# Shaping a minibinder against nucleoside 2-deoxyribosyltransferase

The starting design is a 63-residue minibinder that lays its second and third helices against a largely helical surface of its target, nucleoside 2-deoxyribosyltransferase. All structures and effects on binding described here are computed, not measured.

Target sequence: MKIYIAGPMTGVANDNRDTFNQVAKSLTGRGYIVLNPAALPPGLTQHQYMDICFAMLRAADCIFLLPGWKHSAGATAEYHYGYKMAIPTFNDLDTMPVIEQTINPTLA

Starting design: SALEELEEAVRRDFEIKKPNASPEERQHGLKFARALFETVKGSMGKRALIARVLKYVAKIFLQ

Co-folded model of the target and the binder:
Amino acid sequence: MKIYIAGPMTGVANDNRDTFNQVAKSLTGRGYIVLNPAALPPGLTQHQYMDICFAMLRAADCIFLLPGWKHSAGATAEYHYGYKMAIPTFNDLDTMPVIEQTINPTLA
Amino acid sequence: SALEELEEAVRRDFEIKKPNASPEERQHGLKFARALFETVKGSMGKRALIARVLKYVAKIFLQ
């Protein structure tokens, strides 16, 4: 199951990357395939960043909303995307299901 | 303003492409457009910005 992390970056210390990365690590430990905007390199324009992030969001099965997302225009746009696509949205790690995946189909 | 121009264009596109959209769906489309405009308004010119936001609105809300 693929999950996209949405939240404030602009105007937060280090673009809030520590928060994004910590949540990504927790979700990975719960078996999610994490699509993390904080993994993108610096130096993109905002419209390039937007295009890549929406490509990640279109691939996601659900969204995790970080604290303060309502004050982020980018995260707010992504919230309304999730509404239109009727995909699950979470805001609390403790409420999320743990995904137990059978990984490693052995071909030989 | 550029934002007012965008909002008018979004409303017009809803009337043309999805005239049966509910008030709730229209509001979410407008809020999406407004939020996306604010995200990227500093990285491109006014007309390019409006066109790009309308392209996303059409893909997501007006299919």

Helix 2 supplies most of the interface. At its middle, binder Phe32, Ala35 and Leu36 cover a mostly nonpolar patch around target Phe54 and Ala77. Earlier in the helix, binder His28 and Lys31 meet target His80; later, binder Thr39 and Val40 reach target Gly74, His47 and Met50. From helix 3, binder Arg52 and Tyr56 engage target Asp51, while binder Ile60 and Phe61 rest against target Lys84.

Every mutation is in the binder. Each mutant is made from, and compared with, the best design so far, called the parent sequence.

## p.Phe32Asp

The p.Phe32Asp mutant comes out behind in the prediction and is set aside. The original ring projects from helix 2 onto target Phe54, Ala77 and His80. With aspartate, the binder cannot be placed reliably, probably because a short, charged side chain fills little of this space and is costly to remove from water.

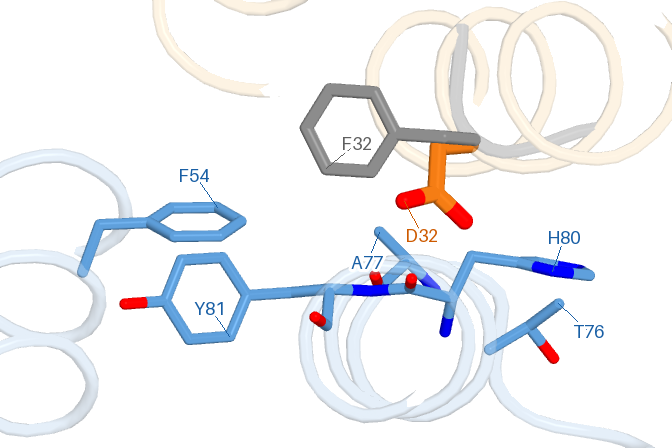
The p.Phe32Asp mutant is overlaid on the parent's pose, with the old side chain gray, the new one orange, and target residues including Phe54, Ala77 and His80 blue. Each close-up shows one of several predicted models, with close polar atoms joined by dashes; the discussion ignores those that don't recur across predictions.

## p.Lys31Gly

With p.Lys31Gly, the design is far superior by the score and becomes the parent sequence. Lysine on helix 2 leans against target His80, whereas glycine only grazes it, and binder His28 gains a contact with target Tyr79. Glycine usually destabilizes a helix, but here removing a long side chain may let the helix settle closer to the target.

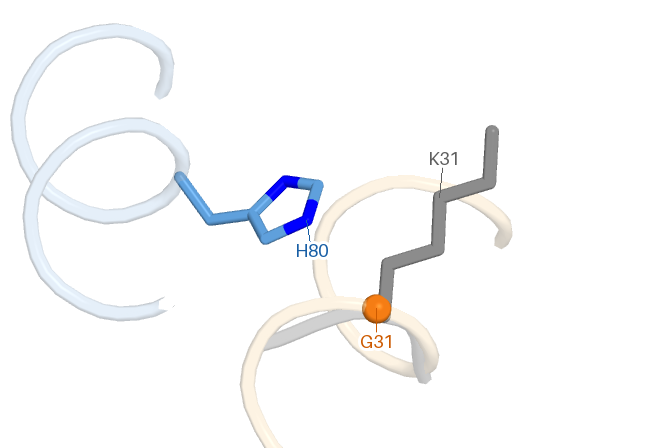
The p.Lys31Gly mutation is shown beside target His80.

## p.Gly31Leu and p.Phe61Ile

Combining p.Gly31Leu with p.Phe61Ile puts the mutant far behind in the prediction, so neither is kept. In the parent sequence, both positions adjoin target His80, and Phe61 on helix 3 also touches target Lys84. The mutant has no dependable binding geometry. Renewed bulk at 31 or loss of the ring at 61 could be responsible.

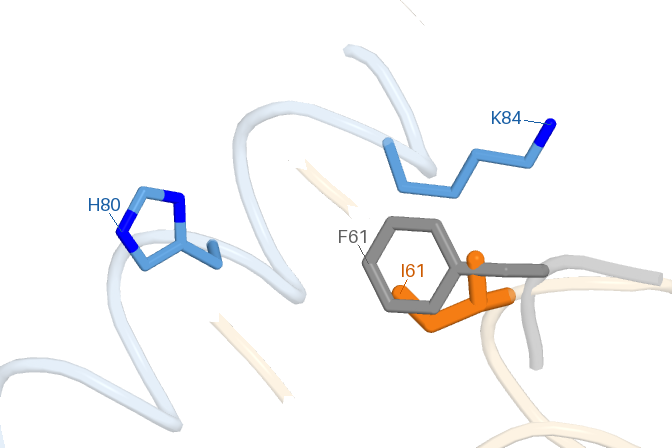
The p.Phe61Ile mutation is shown with target His80 and Lys84.

## p.His28Phe

By the score, p.His28Phe is far inferior, and the parent sequence stands. This helix 2 histidine nestles among target Tyr79, His80 and Tyr83 and hydrogen-bonds to His80. Phenylalanine is also aromatic, but it is larger and cannot make that bond, which may explain why the modelled complex becomes uncertain.

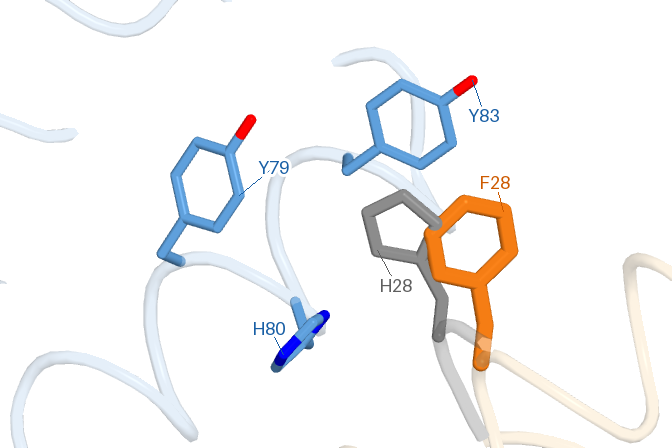
Target Tyr79, His80 and Tyr83 surround the site of p.His28Phe.

## p.Glu25Val and p.Val40Arg

The mutant carrying p.Glu25Val and p.Val40Arg comes out far behind in the prediction and is discarded. Near opposite ends of helix 2, binder Glu25 forms a salt bridge with target Lys84, and binder Val40 fits against target Gln46, His47 and Met50. No trustworthy arrangement emerges for the mutant. Losing the charge pair, crowding the valine's site, or both could account for this.

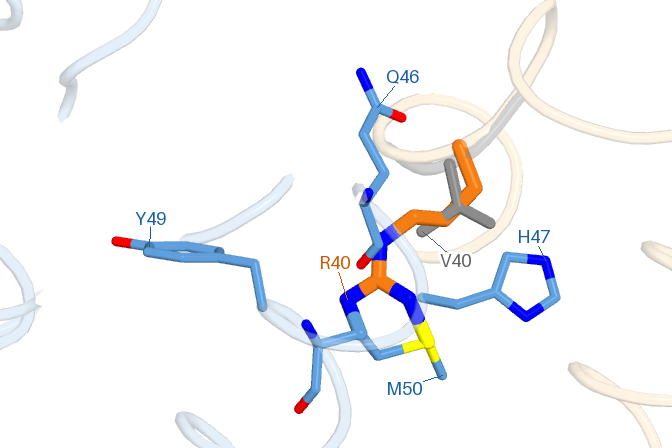
The p.Val40Arg mutation appears with target Gln46, His47, Tyr49 and Met50.

## p.Thr39Glu and p.Ala58Arg

Together, p.Thr39Glu and p.Ala58Arg come out ahead in the prediction, and both enter the parent sequence. Threonine on helix 2 hydrogen-bonds to the backbone of target Ala73 and Gly74. The longer glutamate keeps the bond to Gly74, lies against target Met50 and Ala73, and adds a hydrogen bond to target Gln46. Position 58, on helix 3, makes no lasting contact as either residue. Glutamate is therefore the likelier contributor, though the pair does not establish this.

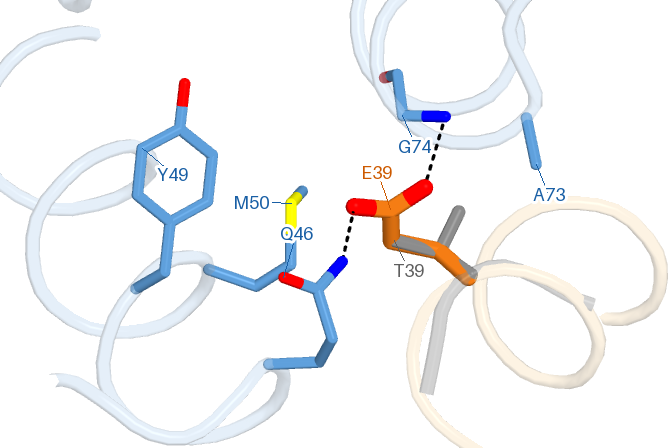
The p.Thr39Glu mutation is shown among target Gln46, Met50, Ala73 and Gly74.

## p.Leu36Glu and p.Met44Gln

Introducing p.Leu36Glu and p.Met44Gln makes the design far inferior by the score, and both are dropped. Binder Leu36, on helix 2, covers target Met50 and Phe54, while Met44 in the following loop touches target His47. The mutant's placement is unresolved. A carboxylate against two hydrophobic side chains is a plausible cause, although the loop mutation may contribute.

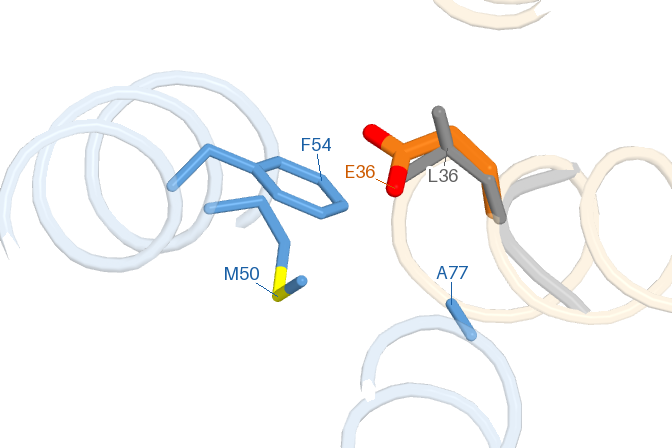
The p.Leu36Glu mutation is superimposed on the parent's pose near target Met50, Phe54 and Ala77.

## p.Gly31Lys and p.Glu39Thr

The reversions p.Gly31Lys and p.Glu39Thr fall far behind in the prediction and are not adopted. Lysine again presses on target His80, and threonine trades the bond to target Gln46 for one to the backbone of target Ala73. Binder His28 loses target Tyr79, and binder Ser43 loses its bond to the backbone of target His47. Only Arg58 now distinguishes this mutant from the start, so it seems unable to sustain the gains alone.

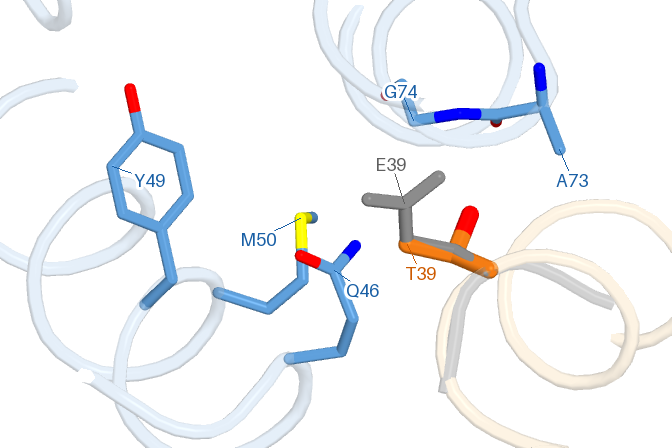
The p.Glu39Thr mutation appears with target Gln46, Met50, Ala73 and Gly74.

## p.Gly42Lys

The p.Gly42Lys mutant is inferior by the score, so glycine stays. Neither residue holds a contact with the target from this loop position, and the contacts do not explain the result. The turn after helix 2 may benefit from glycine's backbone freedom.

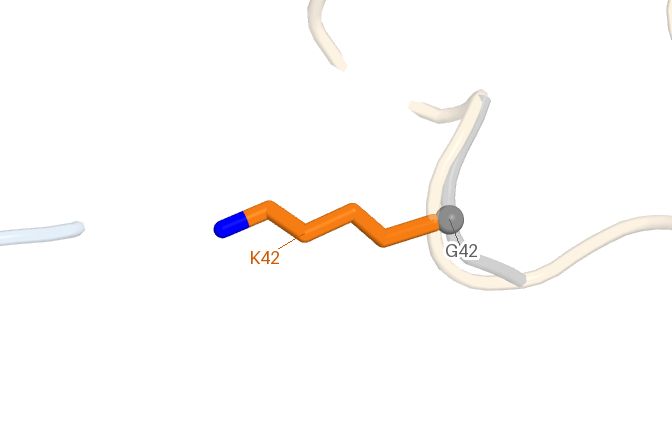
The p.Gly42Lys mutation is shown with no target residue near enough to draw.

## p.Arg52Tyr

In the prediction, p.Arg52Tyr comes out ahead, giving a new parent sequence. Arginine on helix 3 touches target His47 and forms a salt bridge with target Asp51. Tyrosine lies against both, hydrogen-bonding to Asp51 and to the backbone of His47. A rigid ring tipped with a hydroxyl, which can both donate and accept a hydrogen bond, apparently outweighs the lost charge pair.

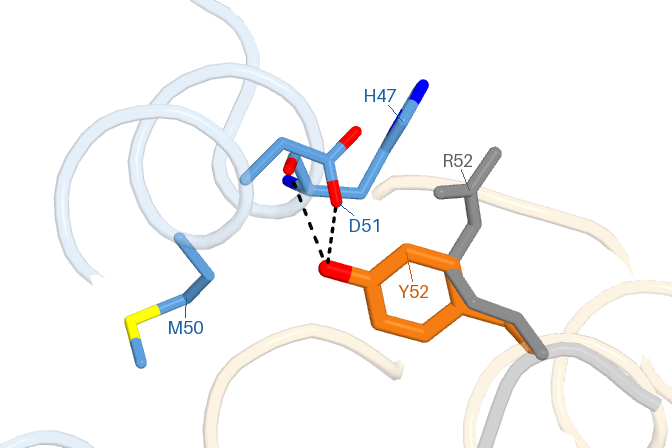
Target His47, Met50 and Asp51 are drawn around p.Arg52Tyr.

## p.His28Ile and p.Leu36Met

The pair p.His28Ile and p.Leu36Met is inferior by the score and is not carried forward. On helix 2, isoleucine still touches target His80 and Tyr83 but loses target Tyr79 and the hydrogen bond to His80. Methionine keeps target Phe54 while exchanging target Met50 for Ala77. Binder Glu24 gains a hydrogen bond to target Tyr83, but binder Ile60 and Phe61 part from target Lys84 and His80, respectively. This mutant alone cannot show which mutation is responsible.

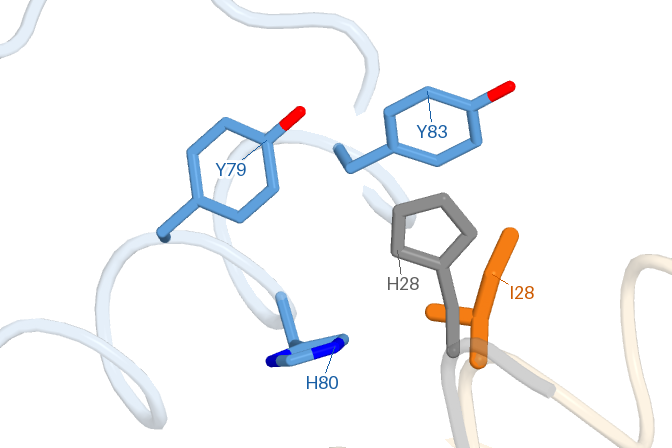
The p.His28Ile mutation is shown with target Tyr79, His80 and Tyr83.

## p.Glu39Asn

With p.Glu39Asn, the design comes out about level in the prediction, and the parent sequence keeps glutamate. Asparagine preserves this helix 2 position's hydrogen bond to target Gln46 and its packing against target Met50, Ala73 and Gly74, but lacks the backbone bond to Gly74. Reaching Gln46 with a polar group may thus matter more than carrying a negative charge.

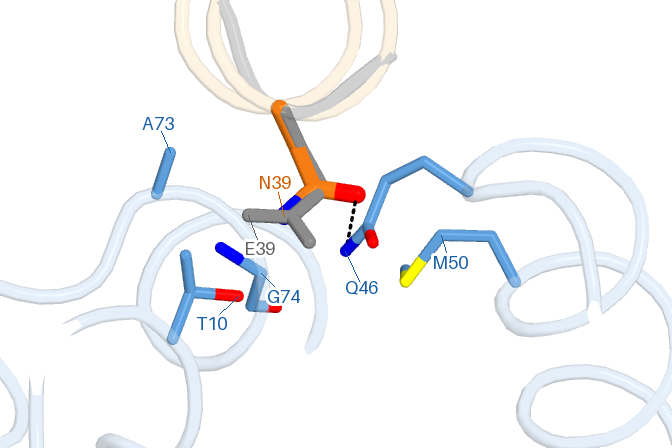
The p.Glu39Asn mutation appears among target Thr10, Gln46, Met50, Ala73 and Gly74.

## p.Glu24Phe

The p.Glu24Phe mutant is far inferior by the score and is rejected. Glutamate, early in helix 2, rests against target Tyr83. Although phenylalanine could in principle stack on that ring, no convincing complex is predicted. One contact hardly explains so large a loss; this peripheral position may need a polar residue.

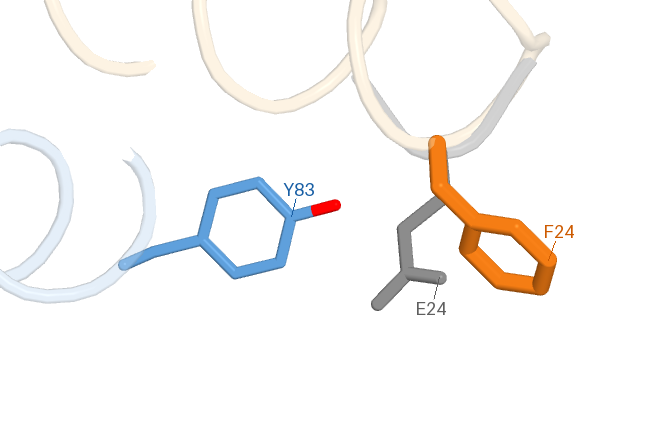
The p.Glu24Phe mutant is laid onto the parent's pose beside target Tyr83.

## p.His28Ile

On its own, p.His28Ile comes out behind in the prediction, so histidine remains. Isoleucine again gives up target Tyr79 and the hydrogen bond to target His80, and the same shifts recur at binder Glu24, Ile60 and Phe61. This mutation seems sufficient to explain the earlier result with p.Leu36Met, presumably because a branched hydrocarbon cannot replace a flat, polar ring.

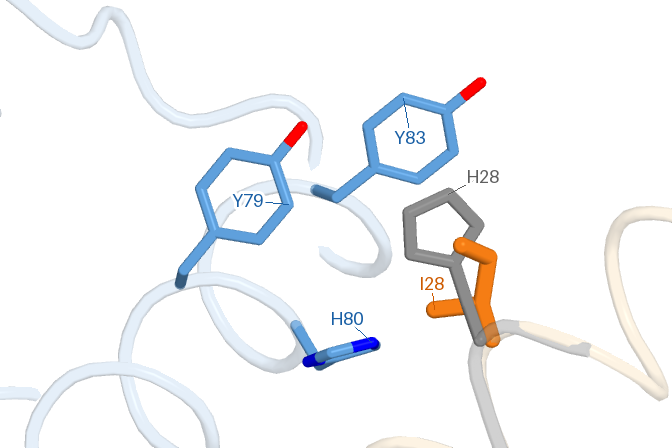
The single mutation p.His28Ile faces target Tyr79, His80 and Tyr83.

## p.Tyr52Thr

By the score, p.Tyr52Thr is far inferior, and tyrosine is retained. Threonine keeps none of tyrosine's contacts with target His47 and Asp51, probably because its hydroxyl cannot reach them from helix 3. Binder Glu39 also loses target Met50, and binder Val40 loses target Gln46 and His47, suggesting that a long side chain at 52 helps seat helix 2.

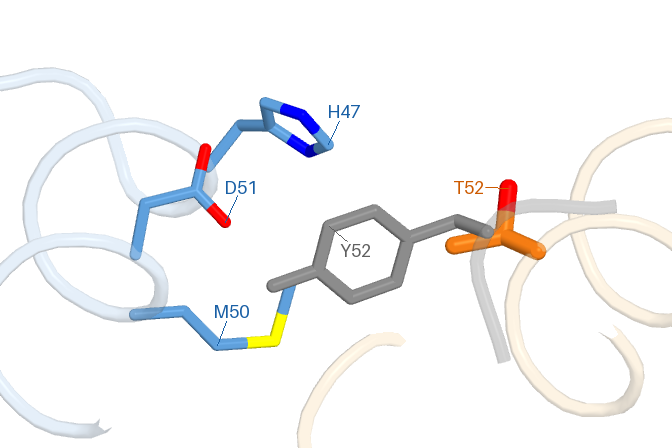
The p.Tyr52Thr mutation is shown with target His47, Met50 and Asp51.

## p.Phe61Glu

The prediction puts p.Phe61Glu far behind, leaving the parent sequence unchanged. The helix 3 phenylalanine lies against target His80 and Lys84. Glutamate might be expected to pair with that lysine, yet the mutant finds no well-defined position on the target. The site seems to favor a ring against lysine's hydrocarbon stem over an opposite charge.

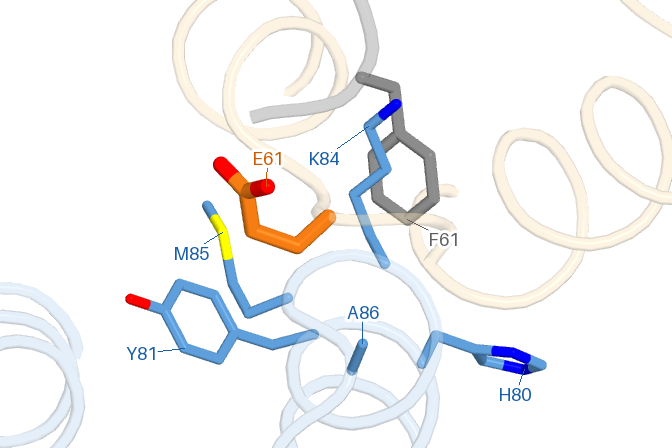
The p.Phe61Glu mutant is overlaid on the parent's pose near target His80, Tyr81, Lys84 and Met85.

## p.His28Ile and p.Ala35Ser

Pairing p.His28Ile with p.Ala35Ser gives a mutant far inferior by the score, and neither is kept. Isoleucine shows its familiar losses at target Tyr79 and His80, while serine, midway along helix 2, touches target Thr76 and Ala77 just as alanine does. The deficit exceeds that of p.His28Ile alone, implicating serine, at least in this combination. Its contacts do not show why, though burying an unpaired hydroxyl could be costly.

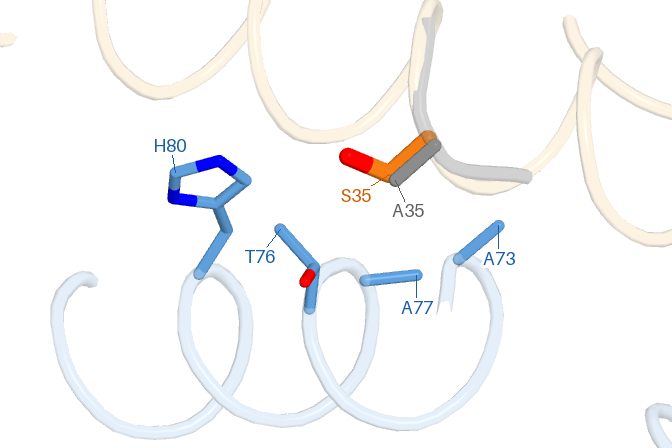
The p.Ala35Ser mutation appears with target Ala73, Thr76, Ala77 and His80.

## The design with p.Lys31Gly, p.Thr39Glu, p.Arg52Tyr and p.Ala58Arg

The best design overall carries these four mutations. It comes out far ahead of the starting design in the prediction, and its interface is modelled with confidence.

Final design: SALEELEEAVRRDFEIKKPNASPEERQHGLGFARALFEEVKGSMGKRALIAYVLKYVRKIFLQ

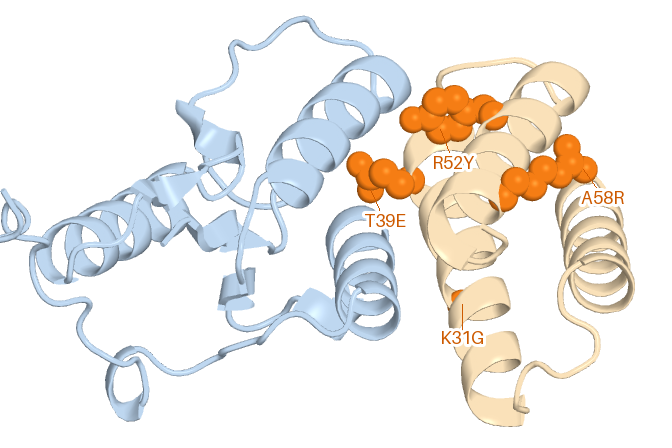
The whole final complex shows the target in pale blue, the binder in pale orange, and side chains that differ from the start as orange spheres.

## What this target wants from a binder

The predictions favor a nonpolar center, with binder Phe32, Ala35 and Leu36 covering the patch around target Met50, Phe54 and Ala77. Around target His80, they favor a hydrogen-bonding histidine at binder position 28, minimal bulk at 31 and an aromatic ring at 61. At the other end, they favor glutamate or asparagine at binder position 39 to reach target Gln46, and tyrosine at 52 to bridge target His47 and Asp51.

They disfavor acidic residues at binder positions 32 and 61, purely hydrophobic replacements at 24 and 28, a short side chain at 52, and lysine at 31 or 42. Evidence from paired mutations is less certain, but it also argues against charge at 36 or 40, a hydroxyl at 35, and breaking the salt bridge between binder Glu25 and target Lys84.